# Reshaping a minibinder for an EAL domain-containing protein

A phenylalanine sits on a helix of our target, offering its flat, oily ring to a would-be partner. The target is an EAL domain-containing protein from Leptospirillum ferriphilum, possibly just one domain of it, and the partner is a 70-residue minibinder. Every structure here is computed, and every verdict on binding comes from a prediction about the interface, with nothing measured.

Target sequence: MPNPSTGSLSRLLGDSSLHWQPIIDLVNEKPVGAEALFRPPEGNPVEWLAWIDQTDQWKEFTRWEMEQVVSDLALFPSLSNPFFAFFNLSPRQCVSSFLFPWVRCFPSHISPVIEVLEKALERSQLSVLARIGGFHDLDPPVSPC

Starting binder: MVLYIRSNGGYEDALEFLKELFSADDGYSIVRLRIYRADSNDLDNEVVEVIEAAAEDDDDYIIIEIELPD

Computed backbone of the complex, before any changes:
Amino acid sequence: MPNPSTGSLSRLLGDSSLHWQPIIDLVNEKPVGAEALFRPPEGNPVEWLAWIDQTDQWKEFTRWEMEQVVSDLALFPSLSNPFFAFFNLSPRQCVSSFLFPWVRCFPSHISPVIEVLEKALERSQLSVLARIGGFHDLDPPVSPC
Amino acid sequence: MVLYIRSNGGYEDALEFLKELFSADDGYSIVRLRIYRADSNDLDNEVVEVIEAAAEDDDDYIIIEIELPD
Repeated sequence: MPNPSTGSLSRLLGDSSLHWQPIIDLVNEKPVGAEALFRPPEGNPVEWLAWIDQTDQWKEFTRWEMEQVVSDLALFPSLSNPFFAFFNLSPRQCVSSFLFPWVRCFPSHISPVIEVLEKALERSQLSVLARIGGFHDLDPPVSPC
Repeated sequence: MVLYIRSNGGYEDALEFLKELFSADDGYSIVRLRIYRADSNDLDNEVVEVIEAAAEDDDDYIIIEIELPD
């Protein structure tokens, strides 16, 4: 099993992707959004994110993540309007001066929702983000190829 | 364009975050800024209800709504 301490971030990210967890309105049985989840090639995303933070490589990760989001969203079918795209970003990722230009690159039917969870990092001994499934956790979304 | 930010902190933490966010971004303009508590009374529109439902395992949060010009 690969270990975060044995590789470079660039190599890890080259084999990584985002997985989009659908959020379904069960009353209408329609997708209303999706959550972007970091998917490394192997291992636990939480441990990889902790390593990225501990090694002060979060800026490179943030750039990769933001670029992956724009690339992925360009391929999304129009399932609803608006379609809510959920992202987990730390406060420092948000204030890195790229947030507003980044969201302006989104297709017009996408409404971004930023989950800012890292107040726990400043108040807690844990440096790892916990990810919570969305409206309804279903099997991974079908990503068009 | 409407951007939503969901935060587990209170109003004071949200205001400090926004201060840092707006200080970090150059050349932005904002049409409207609204802040909602996790109280159901403030979350009665359909858009906010979807965001609230996605937070089902954390009752103590706020939603920051930022409308950007087209």

That phenylalanine is target Phe100, and binder residues including Leu21, Phe22, Asp25, Tyr28, Ile66 and Leu68 start out gathered around it. The binder's first strand pairs with a target strand, with backbone hydrogen bonds running from binder Tyr4 and Arg6 to target Pro112, Ile114 and Val116. The binder's second helix lies against target Phe84 and Phe86.

All replacements are in the binder. Each design is made from the best design so far and compared with it.

1. With S7T+D25H, the modelled interface improves greatly. On the binder's first helix, Asp25 rested against target Ser97 and Phe100. His25 keeps those contacts and adds hydrogen bonds to the target backbone at Ser96, Ser97 and Phe100, plausibly because histidine can donate a hydrogen bond where charged aspartate cannot. On the first strand, Thr7 and its extra methyl group settle against target Val116, which serine only grazed. The binder also shifts, and either replacement could be responsible for the gain. Both are carried forward.

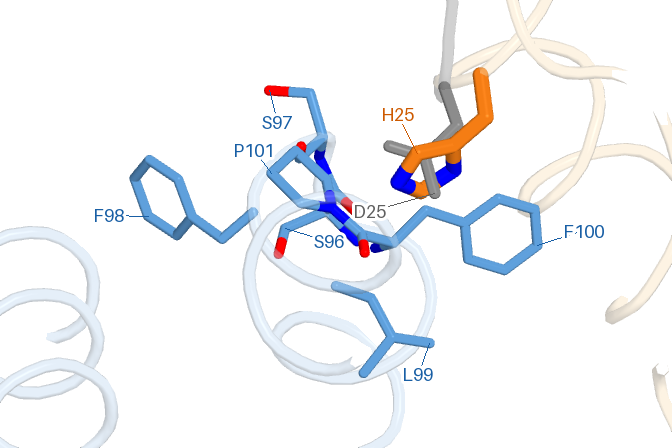
D25H beside target Ser96, Ser97 and Phe100, with the old side chain in gray, the new one in orange and target residues in blue. Only one of the repeated predictions is pictured each time, with dashes for its possible hydrogen bonds; the text follows the consensus of the predictions, so the two can differ.

2. The predicted effect of E20Y+H25R+L68Y is strongly negative. Binder Glu20 had touched target Val95, while binder His25 and Leu68 both met target Phe100. The variant has no reliable placement, so there are no new contacts to read. All three side chains grow, and crowding or loss of the histidine's hydrogen bonds could be the cause. None is kept.

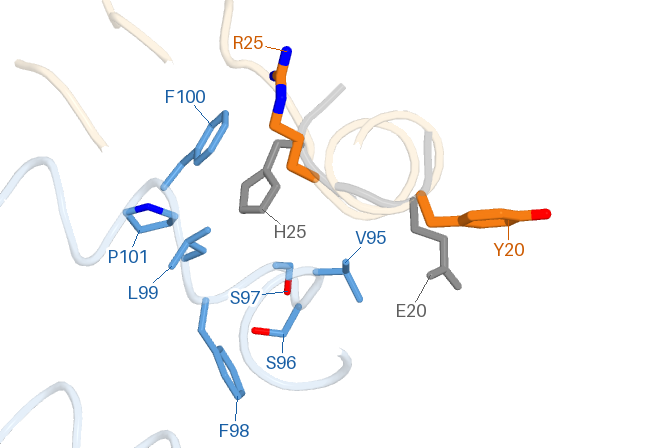
H25R and E20Y near target Val95 through Pro101, with the variant laid onto the earlier design's pose.

3. F17Y+E20K+F22Y is expected to hurt. Binder Tyr17 preserves the contacts with target Cys94 and Val95 and adds a hydrogen bond to the Cys94 backbone. Binder Lys20 touches Val95 as glutamate did. At binder position 22, however, tyrosine loses phenylalanine's contact with target Phe100 as the pose shifts. Hydroxyl groups may be costly in these oily surroundings, and a new hydrogen bond does not guarantee a net gain. The design is set aside.

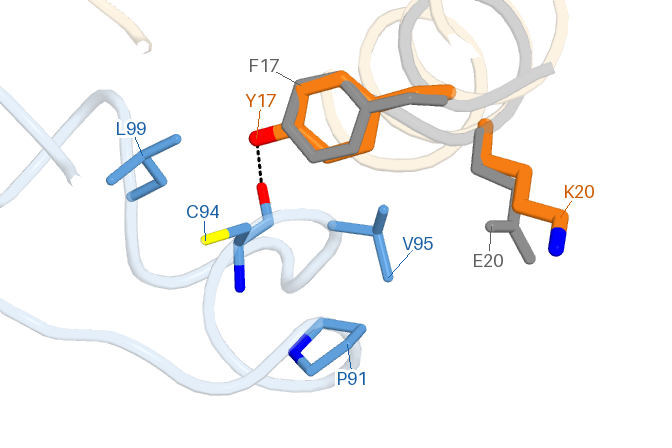
F17Y and E20K with target Pro91, Cys94, Val95 and Leu99.

4. Under H25F+V50L, the modelled interface deteriorates. Binder Phe25 lies against target Ser97, Leu99 and Phe100, but its ring has no nitrogen to make histidine's hydrogen bonds to the backbone. On the second helix, binder Leu50 meets target Val32 and Phe84, just as valine did. The missing hydrogen bonds are the likelier explanation, although the larger leucine may contribute. His25 and Val50 stay.

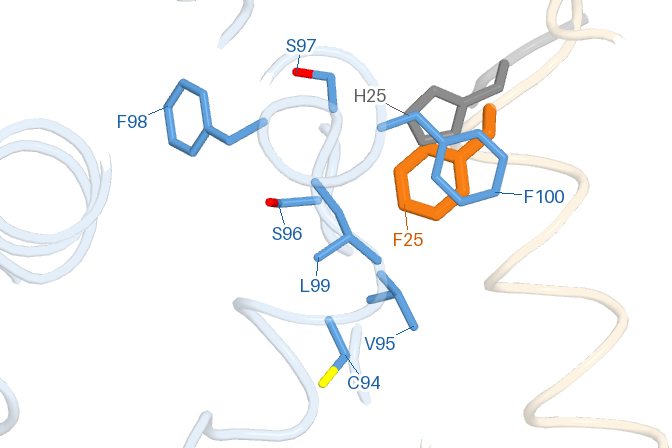
H25F alongside the target stretch from Cys94 to Phe100.

5. L3W+F17M has a large negative predicted effect. Leu3, on the binder's first strand, touched target Pro112 and Ile114, and tryptophan extends that reach to Leu99, Phe100 and Val103. Binder Met17 gives up target Cys94 and Val95 for Val116. Meanwhile the binder shifts, parting its Thr7 from target Val116 and its Ile66 from target Phe100. The bulky tryptophan may act as a wedge, gaining contacts at its neighbours' expense. Both replacements are dropped.

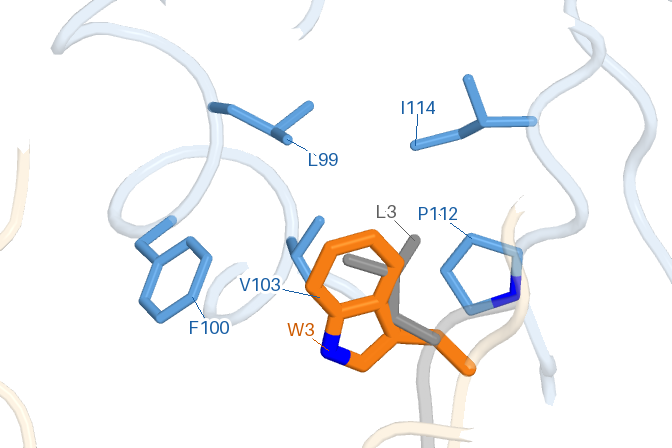
L3W among target Leu99, Phe100, Val103, Pro112 and Ile114, with the old binder laid onto the new pose.

6. The modelled interface deteriorates sharply with I5T+E56K+P69S. Binder Ile5 only brushed target Ile114 and Val116, whereas Thr5 hydrogen-bonds to the Val116 backbone. Near the binder's tail, Ser69 loses the backbone hydrogen bond that proline made to target Arg104. Binder loop position 56 has no lasting contact in either form. The binder adopts a different pose, perhaps because isoleucine's bulk or proline's stiffness supported the earlier one. Nothing carries forward.

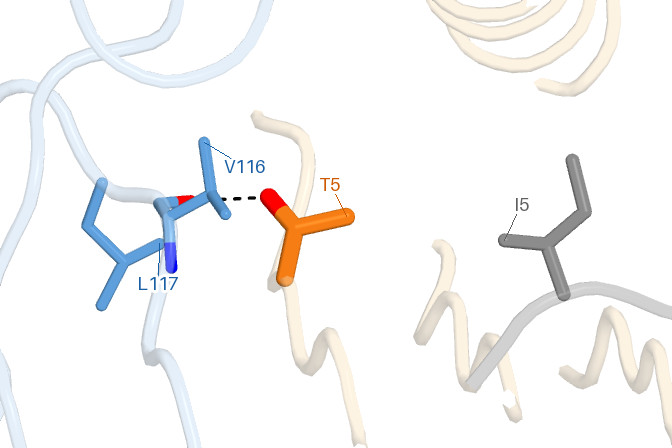
I5T next to target Val116 and Leu117, with the old binder superimposed on the new pose.

7. For E56P+I66H, the predicted effect is negative. Ile66, on the binder's third strand, leaned against target Phe100, and the more polar histidine does not hold that contact. Binder Leu21 also loses Phe100 as the pose moves. Binder Pro56, like the glutamate before it, has no steady partner. A thinner hydrophobic cover over the target ring is a reasonable explanation, though proline could also strain its loop. The best design so far stands.

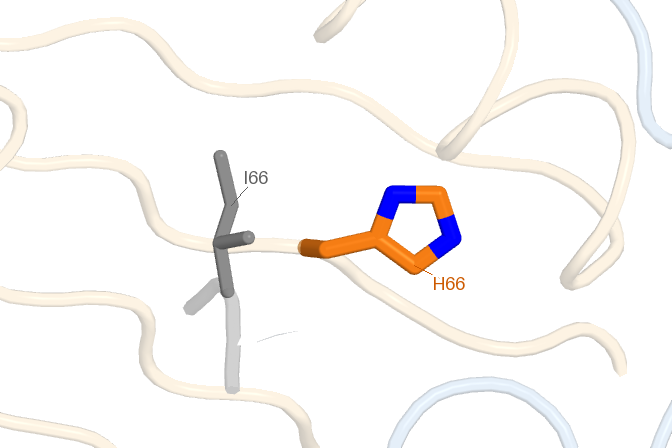
I66H with the old binder laid onto the new pose and no target residue close enough to be drawn.

8. I51M+E56I leaves the modelled interface about as good as before. Binder Met51 keeps isoleucine's contact with target Val113 and adds Phe86, while binder Ile56 finds target Leu129 and Phe135. The accompanying shift separates binder Met1 from target Phe106 and brings binder Glu49 near target Asp25, another negative charge. These costs may cancel the added hydrophobic contact. Neither replacement is adopted.

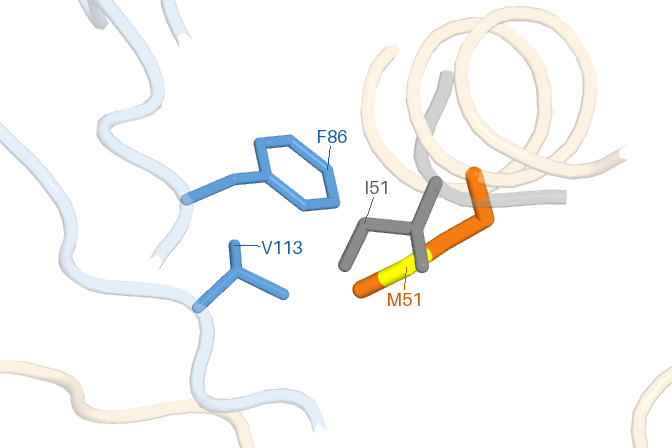
I51M with target Phe86 and Val113.

9. L21R+H25Y is expected to hurt badly. Binder Leu21 and His25 both lay against target Phe100, and the variant cannot be placed with any certainty. Chemistry suggests why: arginine puts a charge where an oily side chain sat, and tyrosine is unlikely to reproduce histidine's hydrogen-bond geometry. Their effects cannot be separated, and both are discarded.

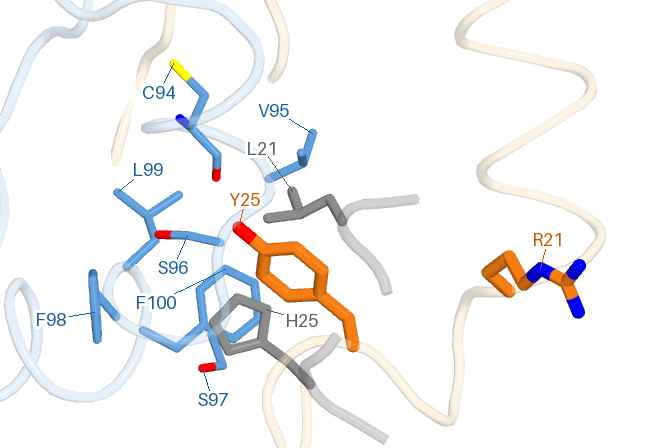
H25Y and L21R near target Cys94 through Phe100, with the variant placed on the earlier design's pose.

10. The predicted effect of F22L+A53L is positive. Binder Leu22 only skims target Phe100, which phenylalanine touched more fully. On the second helix, binder Leu53 reaches target Asp25, where alanine had no regular contact. The pose shifts, so binder Phe17 gains target Pro91 and Val116, and binder Leu21 gains target Leu99. In exchange, binder Thr7 leaves Val116 and binder His25 loses its hydrogen bond to target Ser97. The smaller residue at 22 may let the first helix settle better, or Leu53 may supply the benefit. Both join the best design so far.

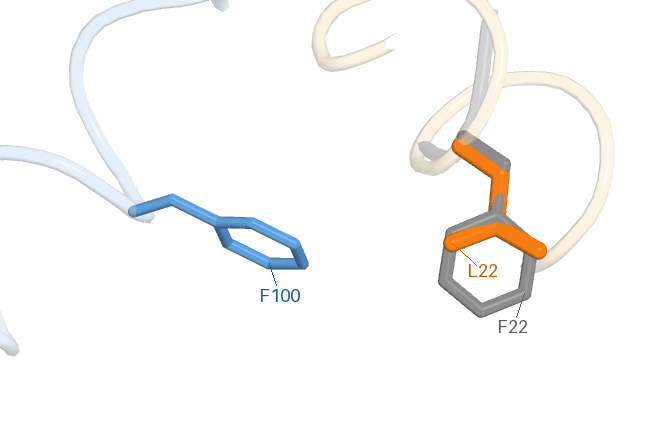
F22L beside target Phe100.

11. F17M+Y28N+E56R has a roughly neutral predicted effect. Binder Met17 retains target Val116 but lets go of Pro91, Cys94 and Val95. In a binder loop, Asn28 keeps target Phe100 without tyrosine's reach to Pro101 and Arg104. Binder Glu56 had only grazed the target, whereas arginine forms a salt bridge with target Glu35. That pairing, along with new contacts such as binder Leu21 against target Val95, may offset the lost rings. The design is not retained.

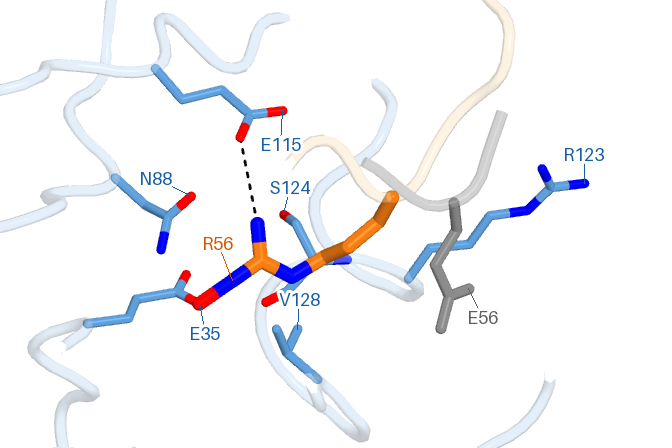
E56R with target residues including Glu35, Asn88 and Glu115, with the old binder laid onto the new pose.

12. F17T+E20L is expected to make little difference. The small binder Thr17 has only glancing contact with target Cys94, Val95 and Leu121, leaving much of phenylalanine's patch behind. One helical turn away, binder Leu20 keeps glutamate's contact with target Val95 and adds Leu126 and Phe135. One hydrophobic contact may be compensating for another, though both replacements could simply be neutral. Neither is taken up here.

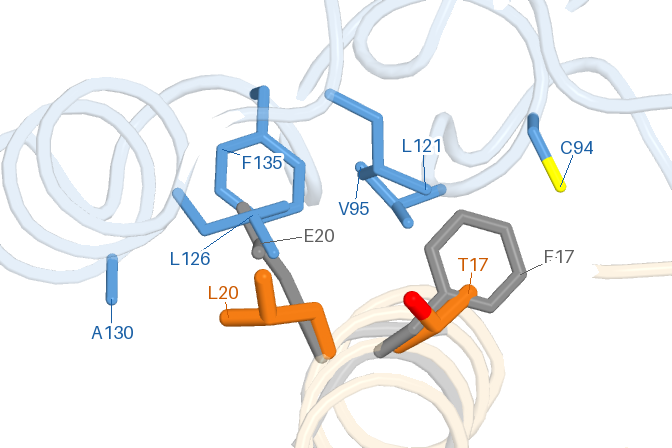
F17T and E20L among target Cys94, Val95, Leu121, Leu126 and Phe135, with the old binder overlaid on the new pose.

13. With V47I+L68E, the predicted effect is strongly negative. Binder Val47 had touched target Phe84, and binder Leu68 had touched target Phe100 and Arg104. No dependable pose emerges for the variant. Glutamate might seem a natural partner for that arginine, but it would also put a charge beside the target's oily ring. This looks more disruptive than isoleucine's one extra carbon, although neither is tested alone. Both are rejected.

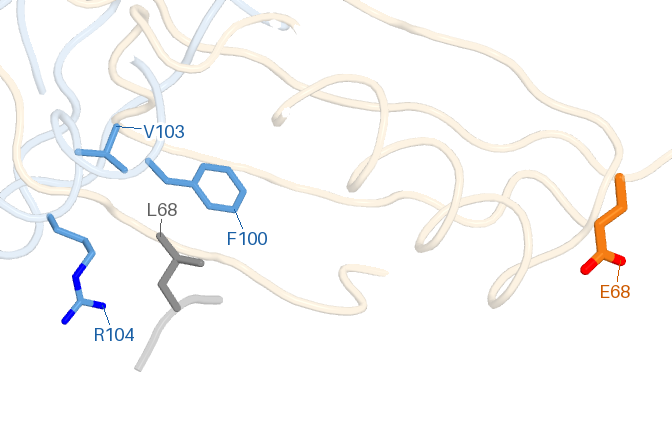
L68E near target Phe100, Val103 and Arg104, with the variant laid onto the earlier design's pose.

14. The modelled interface holds roughly level with V47W+E56N. Binder Trp47 keeps valine's contact with target Phe84 and extends to Pro82 as the pose shifts. Binder Asn56 loses glutamate's faint contact with target Leu129 and Ile132. There seems to be room for a large side chain at binder position 47, which adds to the suspicion of L68E in the previous design. The best design so far is unchanged.

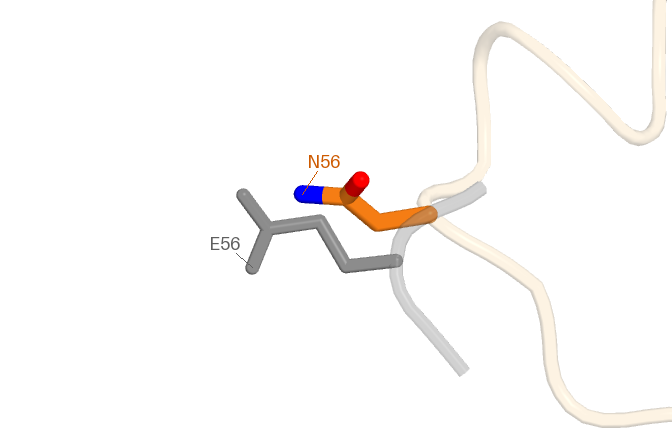
E56N with the old binder laid onto the new pose and no target residue near enough to show.

15. E20L+G27D+D58K is expected to help a great deal. Where binder Glu20 touched target Val95, Leu20 rests against target Leu129 and Ala130, a nonpolar surface that suits it. Binder loop positions 27 and 58 make no steady target contact before or after. Along the paired strand, binder Tyr4 gains target Phe84 and Ser111, and binder Thr7 hydrogen-bonds to the backbone of target Val116. Binder Phe17 and Ile51 lose target Val116 and Val113, respectively. Leu20 is tempting to credit, but it brought no net gain in design 12. It may need Phe17 beside it, or the loop replacements may act indirectly. All three are carried forward.

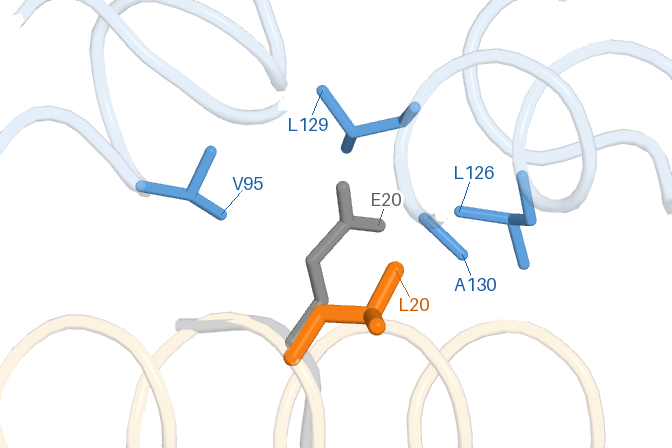
E20L with target Val95, Leu126, Leu129 and Ala130, with the old binder superimposed on the new pose.

16. With T7Y+I30W, the modelled interface deteriorates greatly. Binder Tyr7 still touches target Val116, but loses threonine's hydrogen bond to that backbone and its contact with target Leu121. In a binder loop, Trp30 fails to keep isoleucine's contact with target Phe100. Binder Tyr4 also comes away from target Phe84 and Ser111, and gains elsewhere, such as binder Leu22 against Phe100, do not compensate. Either new ring may be too large for its place, and neither is kept.

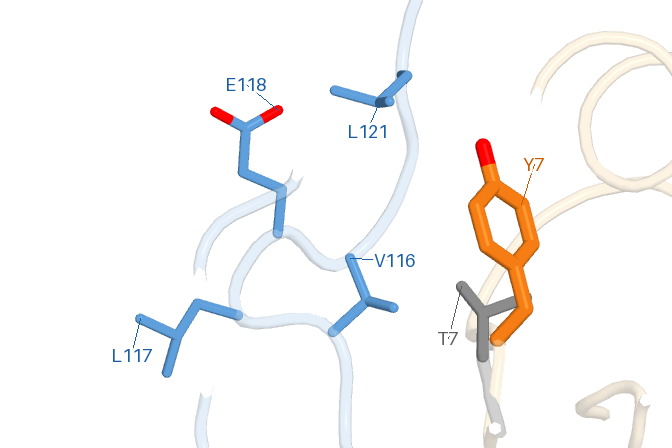
T7Y beside target Val116, Leu117, Glu118 and Leu121.

The best overall is design 15, which carries S7T+E20L+F22L+D25H+G27D+A53L+D58K relative to the start. Its interface is modelled with confidence and is predicted to be far better than the starting one.

Final binder: MVLYIRTNGGYEDALEFLKLLLSAHDDYSIVRLRIYRADSNDLDNEVVEVIELAAEDKDDYIIIEIELPD

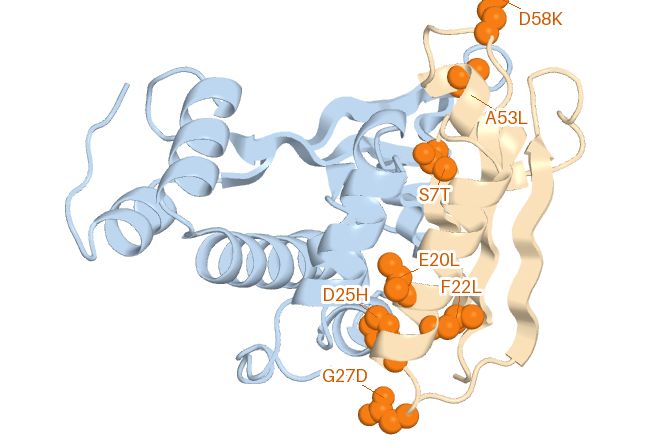
The whole final complex, with the target in pale blue, the binder in pale orange and side chains that differ from the start as orange spheres.

The predictions favor a binder that pairs a strand with target Pro112 through Val116, using the backbone of binder Tyr4 and Arg6. Moderate side chains appear to suit that strand: leucine at 3, and at 7 a threonine that can hydrogen-bond to the target backbone. They also favor a hydrophobic cover for target Phe100, supplied by binder Leu21, Ile30, Ile66 and Leu68. Beside these, binder His25 both touches the ring and bonds to the nearby backbone, and every design that replaces it fares worse, though always with other changes present.

Around this centre, the favored design sets binder Phe17 against target Pro91, Cys94 and Val95, binder Leu20 against target Leu129 and Ala130, and the second helix's nonpolar face over target Phe84 and Phe86. Binder positions 17, 28, 47 and 56 tolerate change in some combinations. The predictions argue against charged or polar residues at binder positions 21, 66 and 68, and against large aromatic rings at 3, 7 and 30, with the caution that each of these lessons is inferred from replacements made together.